User: What surface does the binder cover on this target, a CoA-binding protein from the Bacteroidota/Chlorobiota group?

Target: MGMKDILEKVNTIAVIGFSGDSNRPSNIIGKYLSEKGYKVYGVNPNLWRKKVDDVNIVKRISKLPEKIDLFNIFRNPEFLPEVVQEIAALPYKPHAIWTQLGVINAKAKAFAEENGIKYIEDECIYLIHRNEFK

Starting binder: MNKEELRGLSLDELKKYFYRVVKKEVLEAGYSERQAEQYPIINADKMMKEYKEKGMSKDEFIKLVQETKKKVIEEVVLKR

This is the structural model for those sequences.
């Protein structure tokens, strides 16, 4: 299942490392996806607001109020194993984990794939969506 | 570039300046050519959208470019 197919099938997206700063890619991408009709959550333990524009905020992955089809990850690569372990511990499997440009961690990728989770690494979800959808 | 030099640039030239500076920093941080080429695009698109929607003056746009440049570079450095 390719990147376009994933974006056609998913409805809920969690942006891990979502920023309240409108100049940061994680903020811009979260807003973009929300504008395109996805139900978007931001996960950031340091963001106290429950909502930034149309993006609903939670502090931890375990606090997401519904099943998440796609996890889009902006975290420092060294934290990826912990993040993927949290996702794999959920009572369901997402359609995919999708890490942004430069977010590369071989251990995290291997762990996700060993747990049967589709793993898109080092790809910009904005560019894929913009180029594949009008 | 200093602010006076930036004021001498067209809108398109300011966008190219942003691409050039961000691409250079991303490459220096150890990213691939592909990553460096793609990294600035979303922020550039956002800046252009804001400029048009808010009817920014050139000085306001230059400030936005410099602030955005700093934020993107900080993020790249923190990820490496």

Reply: It covers a hydrophobic patch formed by the target's Pro25, Ile28, Ile29, Tyr126 and Leu127, bordered by charged residues including Arg24, Glu35, Asp122, Glu123 and Arg130. The binder's third helix lies across it, with the fourth alongside. All structures and outcomes here are computed, so real binding may differ.

User: What does the binder mutation Ile42Val do?

Reply: It comes out level in the prediction and is not kept. Valine, one carbon smaller, loses the target's Pro25 but still meets Ile28, Ile29 and Tyr126, which apparently suffices.

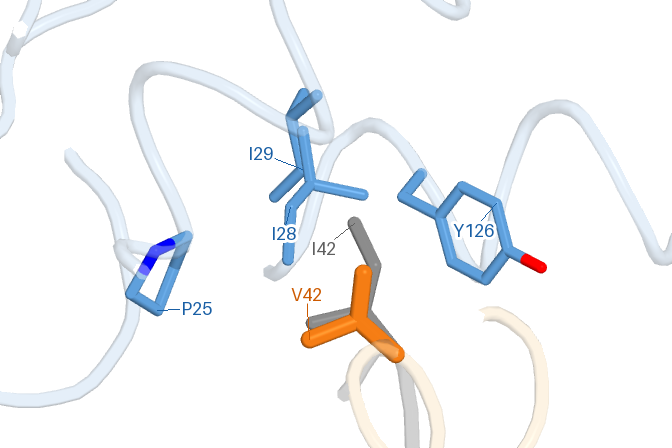
Ile42Val near the target's Pro25, Ile28, Ile29 and Tyr126, with the old side chain gray, the new one orange and target residues blue. Throughout, dashed lines are the polar contacts of just the one model drawn; the text goes by what most predictions agree on, which may be fewer bonds.

User: And Lys79Tyr?

Reply: No change is expected, so lysine stays. In the binder's tail, it rests against the target's Val103, while tyrosine only grazes Arg24 and Asn76. Neither arrangement seems to contribute much.

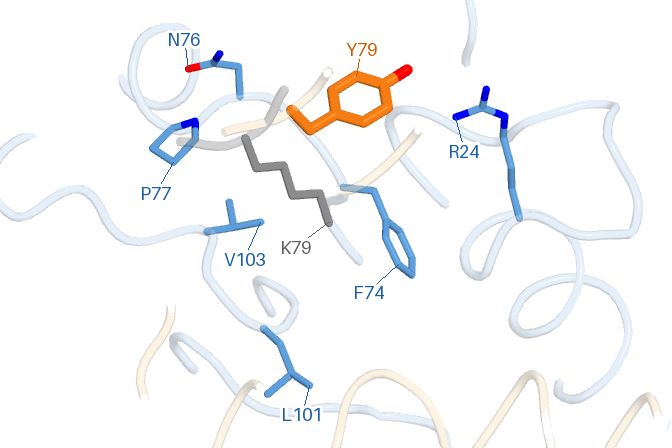
Lys79Tyr with the target's Arg24, Asn76, Leu101 and Val103.

User: How about Asp45Glu?

Reply: The prediction is a tie, and aspartate remains. On the third helix, either acid hydrogen-bonds to the target's Tyr126 and forms a salt bridge with Arg130. The longer glutamate also leans on Arg130, to no evident benefit.

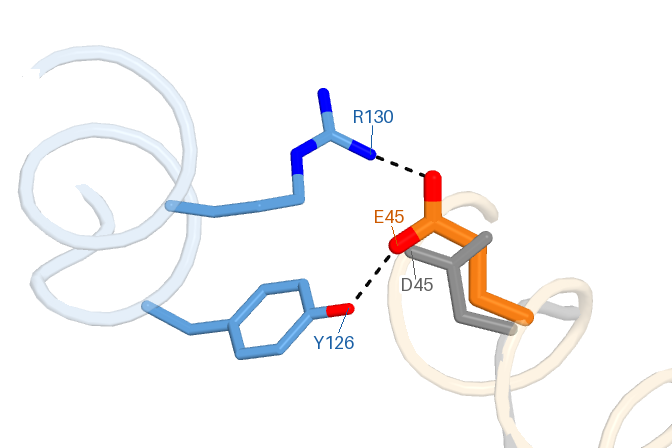
Asp45Glu beside the target's Tyr126 and Arg130.

User: What about Asp45Pro with Glu75Asp?

Reply: The pair comes out far behind in the prediction and is dropped. The binder can no longer be placed reliably. Proline cannot make Asp45's side-chain bonds and tends to disrupt helices, making it the likelier cause, though Glu75, which touched the target's Pro25, changes too.

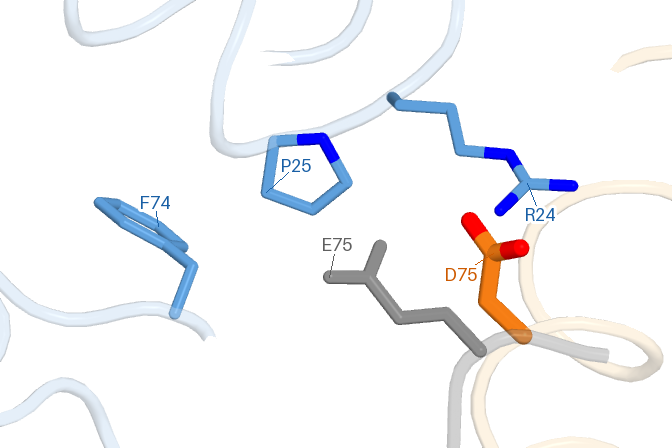
Glu75Asp near the target's Arg24, Pro25 and Phe74.

User: How does Tyr39Arg fare?

Reply: It is expected to help and enters the working design. On the third helix, tyrosine lay against the target's Leu101, whereas arginine lies against Pro25. The binder's Glu75 gains contact with Arg24, and its Gln35 eases away from Asp122. Arginine forms no salt bridge, so the gain may reflect better seating.

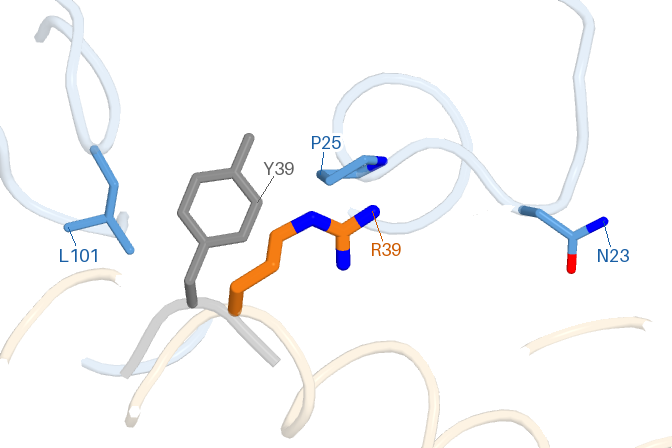
Tyr39Arg with the target's Asn23, Pro25 and Leu101.

User: Next, Ile41Phe with Asp45Lys?

Reply: These are expected to hurt badly and are discarded. No dependable binding arrangement emerges. Lysine would bring a positive charge toward the target's Arg130, and phenylalanine could crowd Leu127, which Ile41 touched. Either could be responsible.

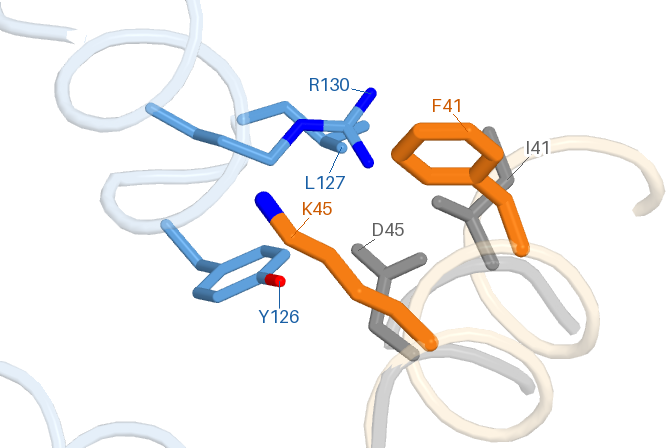
Ile41Phe and Asp45Lys overlaid on the earlier pose, with the target's Tyr126, Leu127 and Arg130.

User: And Glu75Asp alone?

Reply: It draws even in the prediction and is not retained. Aspartate on the fourth helix keeps glutamate's contact with the target's Arg24 and adds a salt bridge, perhaps worth little at an exposed edge. This tolerance further implicates proline in the earlier pair.

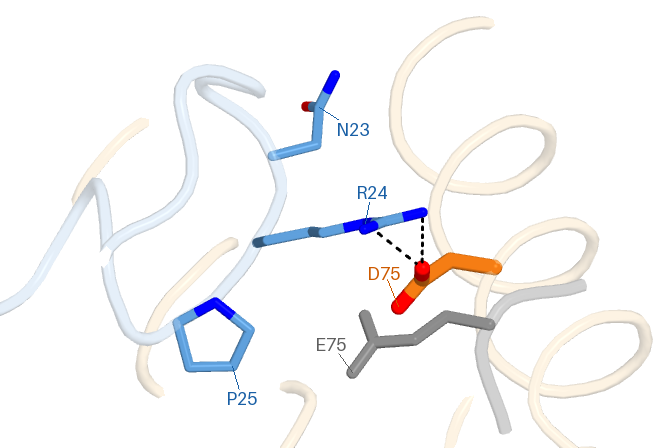
Glu75Asp beside the target's Asn23, Arg24 and Pro25.

User: What happens with Ile42Val and Val76Ile?

Reply: Together they come out ahead in the prediction, and both join the working design. Val42 now reaches the target's Pro25, which Ile42 had stopped touching, as well as Ile28, Ile29 and Tyr126. Residue 76, on the fourth helix, makes no lasting target contact either way. Valine alone was neutral before Arg39 arrived, so the credit remains unassigned.

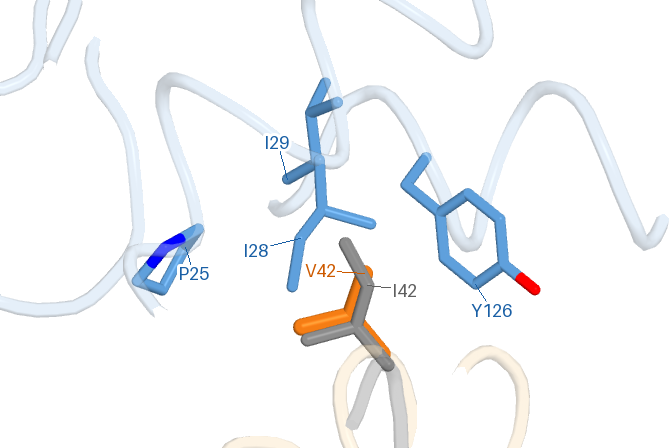
Ile42Val among the target's Pro25, Ile28, Ile29 and Tyr126.

User: And Gln38Ile with Lys71Gly?

Reply: The prediction puts them behind, so neither stays. Ile38 keeps glutamine's contacts with the target's Leu101 and Leu127 and adds Cys124. However, Gly71 scarcely reaches Asn23, where lysine rested, and the binder's Val42 loses Pro25. Glycine may also loosen the fourth helix, outweighing any extra hydrophobic contact.

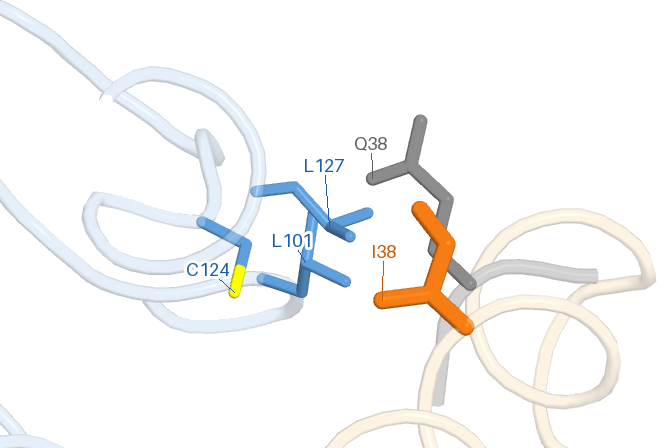
Gln38Ile with the target's Leu101, Cys124 and Leu127.

User: What of Arg39Phe with Pro40Leu?

Reply: They are expected to hurt and are set aside. Phenylalanine touches the target's Pro25 as arginine did, and residue 40 stays off the interface. The binder's Arg34, Gln35 and Gln38 gain contacts with Leu101, Gly102 and Pro25 respectively, but Gln38 loses Leu127 and Glu75 loses Arg24. The helix seems to settle differently, through either mutation or both.

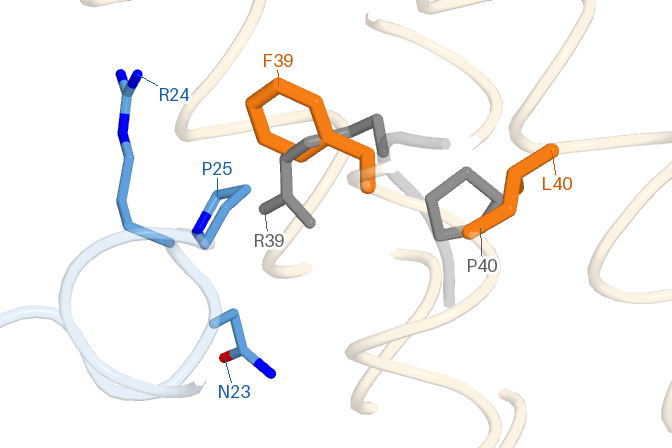
Arg39Phe and Pro40Leu, with the old binder overlaid on the new pose, near the target's Asn23, Arg24 and Pro25.

User: How do Val42Ile and Lys49Glu do?

Reply: This variant falls behind in the prediction and is not kept. Ile42 meets the same residues as valine. Further along the helix, Glu49 gives up lysine's salt bridge with the target's Glu35 and would repel that acid. The charge reversal is the likelier cause, though it is not isolated.

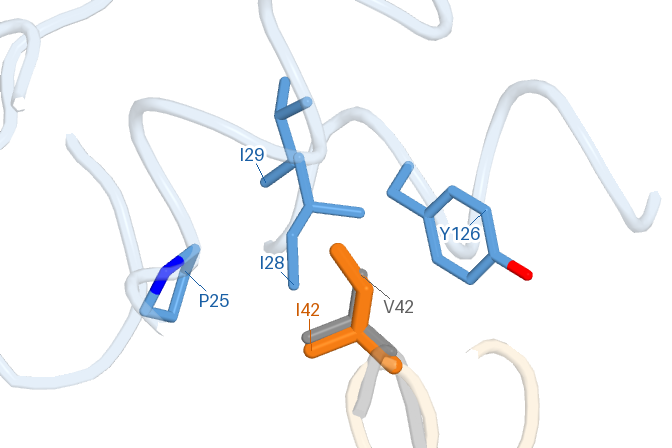
Val42Ile among the target's Pro25, Ile28, Ile29 and Tyr126.

User: And Tyr31Leu with Asp45Met?

Reply: A large loss is predicted, and both are dropped. The binder's placement becomes uncertain. Tyr31, in a loop, has no persistent target contact in the working design, so suspicion falls on methionine, which cannot replace Asp45's polar bonds to the target's Tyr126 and Arg130.

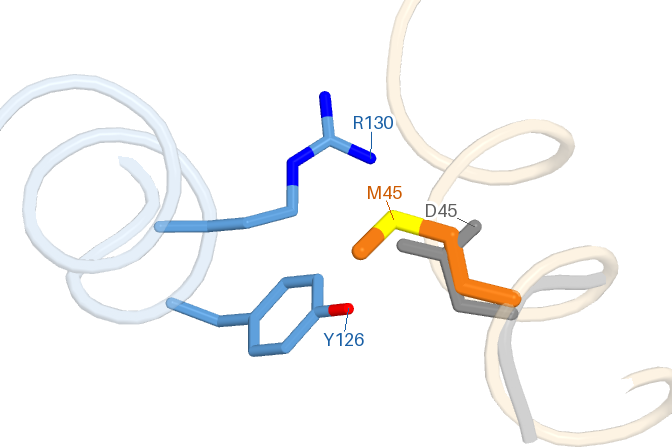
Asp45Met overlaid on the earlier pose, with the target's Tyr126 and Arg130.

User: What does Glu75Lys do?

Reply: It is expected to hurt, so glutamate stays. Lysine gains a salt bridge with the target's Asp21 but still lies against Arg24, and the binder's Val42 loses Pro25. A positive charge beside that arginine plausibly costs more than the bridge returns.

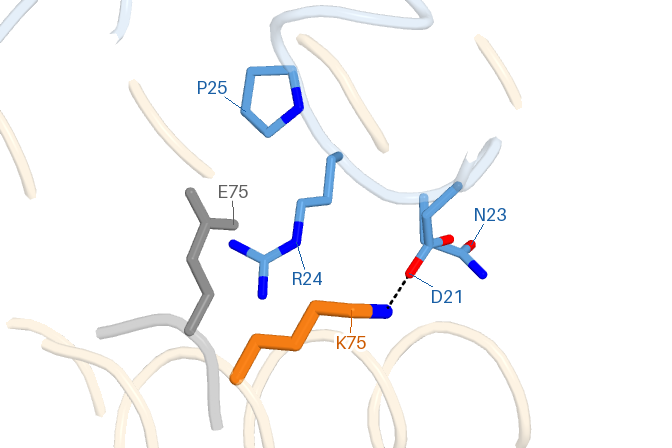
Glu75Lys with the target's Asp21, Asn23, Arg24 and Pro25.

User: And Val42Leu with Asp45Glu?

Reply: They come out far behind in the prediction and are discarded. The contacts hardly explain it: Leu42 meets the same hydrophobic residues, Glu45 keeps its bonds to the target's Tyr126 and Arg130, and the binder's Gln35 gains Leu101. Glutamate alone was neutral earlier, so leucine's shape may fit poorly, or the two longer side chains may be too much together.

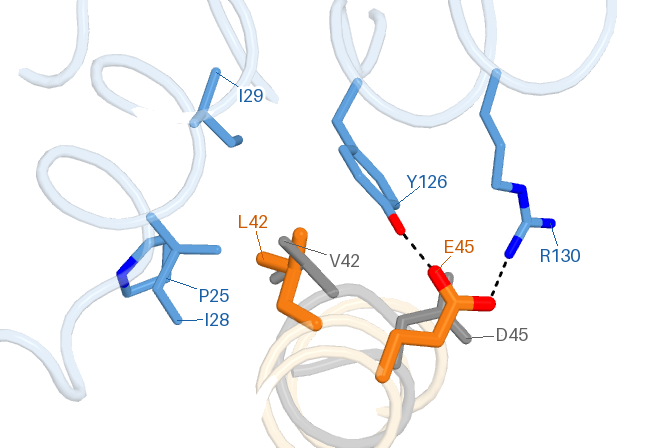
Val42Leu and Asp45Glu with the target's Pro25, Ile28, Ile29, Tyr126 and Arg130.

User: What about Arg39Asn with Lys46Ile?

Reply: These are expected to hurt greatly, and neither is adopted. The prediction finds no reliable position for the binder. Arg39 lay against the target's Pro25, and Lys46, on the same helix, against Ser22 and Ile28. The shorter replacements may fail to span those gaps, but their effects cannot be separated.

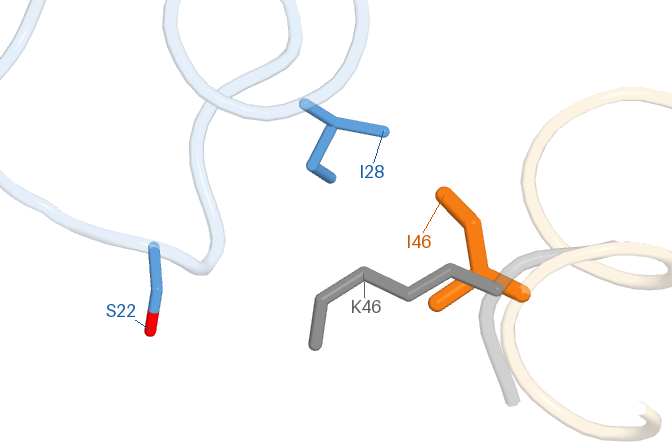
Lys46Ile near the target's Ser22 and Ile28.

User: How about Val22Ile with Glu75Asp?

Reply: The pair comes out ahead in the prediction and becomes part of the working design. Asp75 again adds a salt bridge with the target's Arg24, although the binder's Arg80 now approaches that like charge. Residue 22, on the second helix, stays off the interface. Aspartate alone was neutral earlier, so Ile22 or the combination may matter, perhaps through packing within the binder.

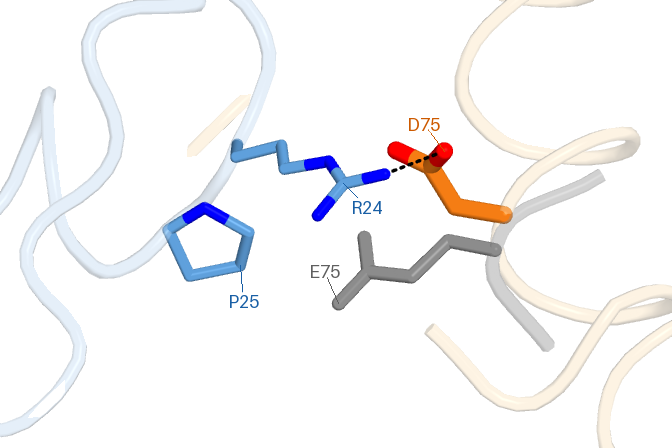
Glu75Asp beside the target's Arg24 and Pro25.

User: And Ala44Gly with Lys63Asp?

Reply: They are expected to help, and both are carried forward. Neither position, on the third and fourth helices respectively, touches the target consistently before or after. The binder's Gln35 regains a hydrogen bond to the target's Asp122, suggesting a subtle shift, but the contacts do not show which mutation causes it.

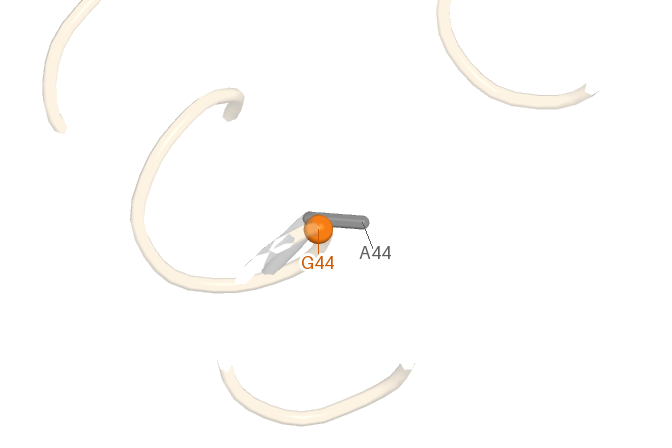
Ala44Gly, with no target residue close enough to draw.

User: What does Asn43Tyr do?

Reply: It comes out far behind in the prediction, so asparagine stays. On the third helix, Asn43 hydrogen-bonds to the backbone of the target's Asn23. Tyrosine trades that for contact with Ile28, while the binder's Gln35, Gln38 and Arg39 lose Asp122, Leu101 and Pro25 respectively. The bulky ring probably displaces the helix.

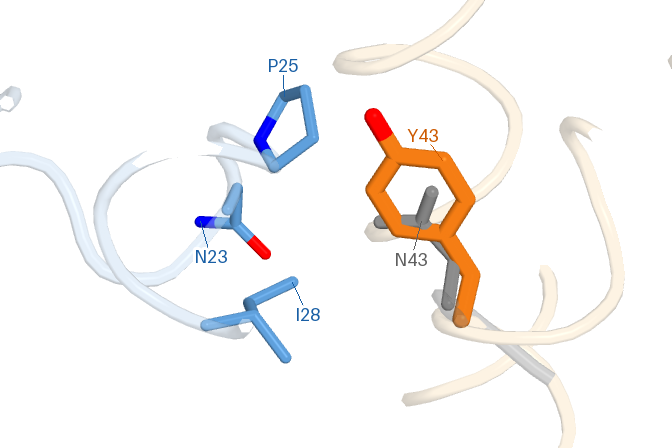
Asn43Tyr with the target's Asn23, Pro25 and Ile28.

User: Which design is best overall, and what does this target want?

Reply: The best carries Val22Ile, Tyr39Arg, Ile42Val, Ala44Gly, Lys63Asp, Glu75Asp and Val76Ile. It comes out far ahead of the start in the prediction, with a confidently modelled interface.

Final binder: MNKEELRGLSLDELKKYFYRVIKKEVLEAGYSERQAEQRPIVNGDKMMKEYKEKGMSKDEFIDLVQETKKKVIEDIVLKR

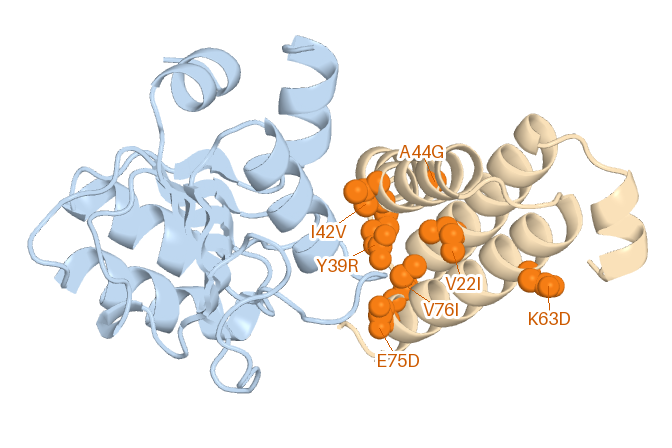
The final complex, with the target pale blue, the binder pale orange and side chains that differ from the start as orange spheres.

The predictions favor a third helix with a compact, beta-branched residue at binder position 42, against the target's Pro25, Ile28, Ile29 and Tyr126. Around it, they favor arginine at 39 against Pro25, asparagine at 43 for the Asn23 backbone, and an acid at 45 for Tyr126 and Arg130.

At the edges, they favor a positive residue at binder position 49 facing Glu35 and an acid at 75 beside Arg24. The binder's Arg34 and Gln35 hold the acidic loop around Asp122, Gln38 and Ile41 cover Leu127, and Lys46 lies along Ser22 and Ile28, though none of these is tested alone. Positions off the interface also appear to matter.

The predictions disfavor a bulky ring at 43 and lysine at 75. On weaker evidence from paired mutations, they also argue against leucine at 42, losing the acid at 45 and reversing the charge at 49.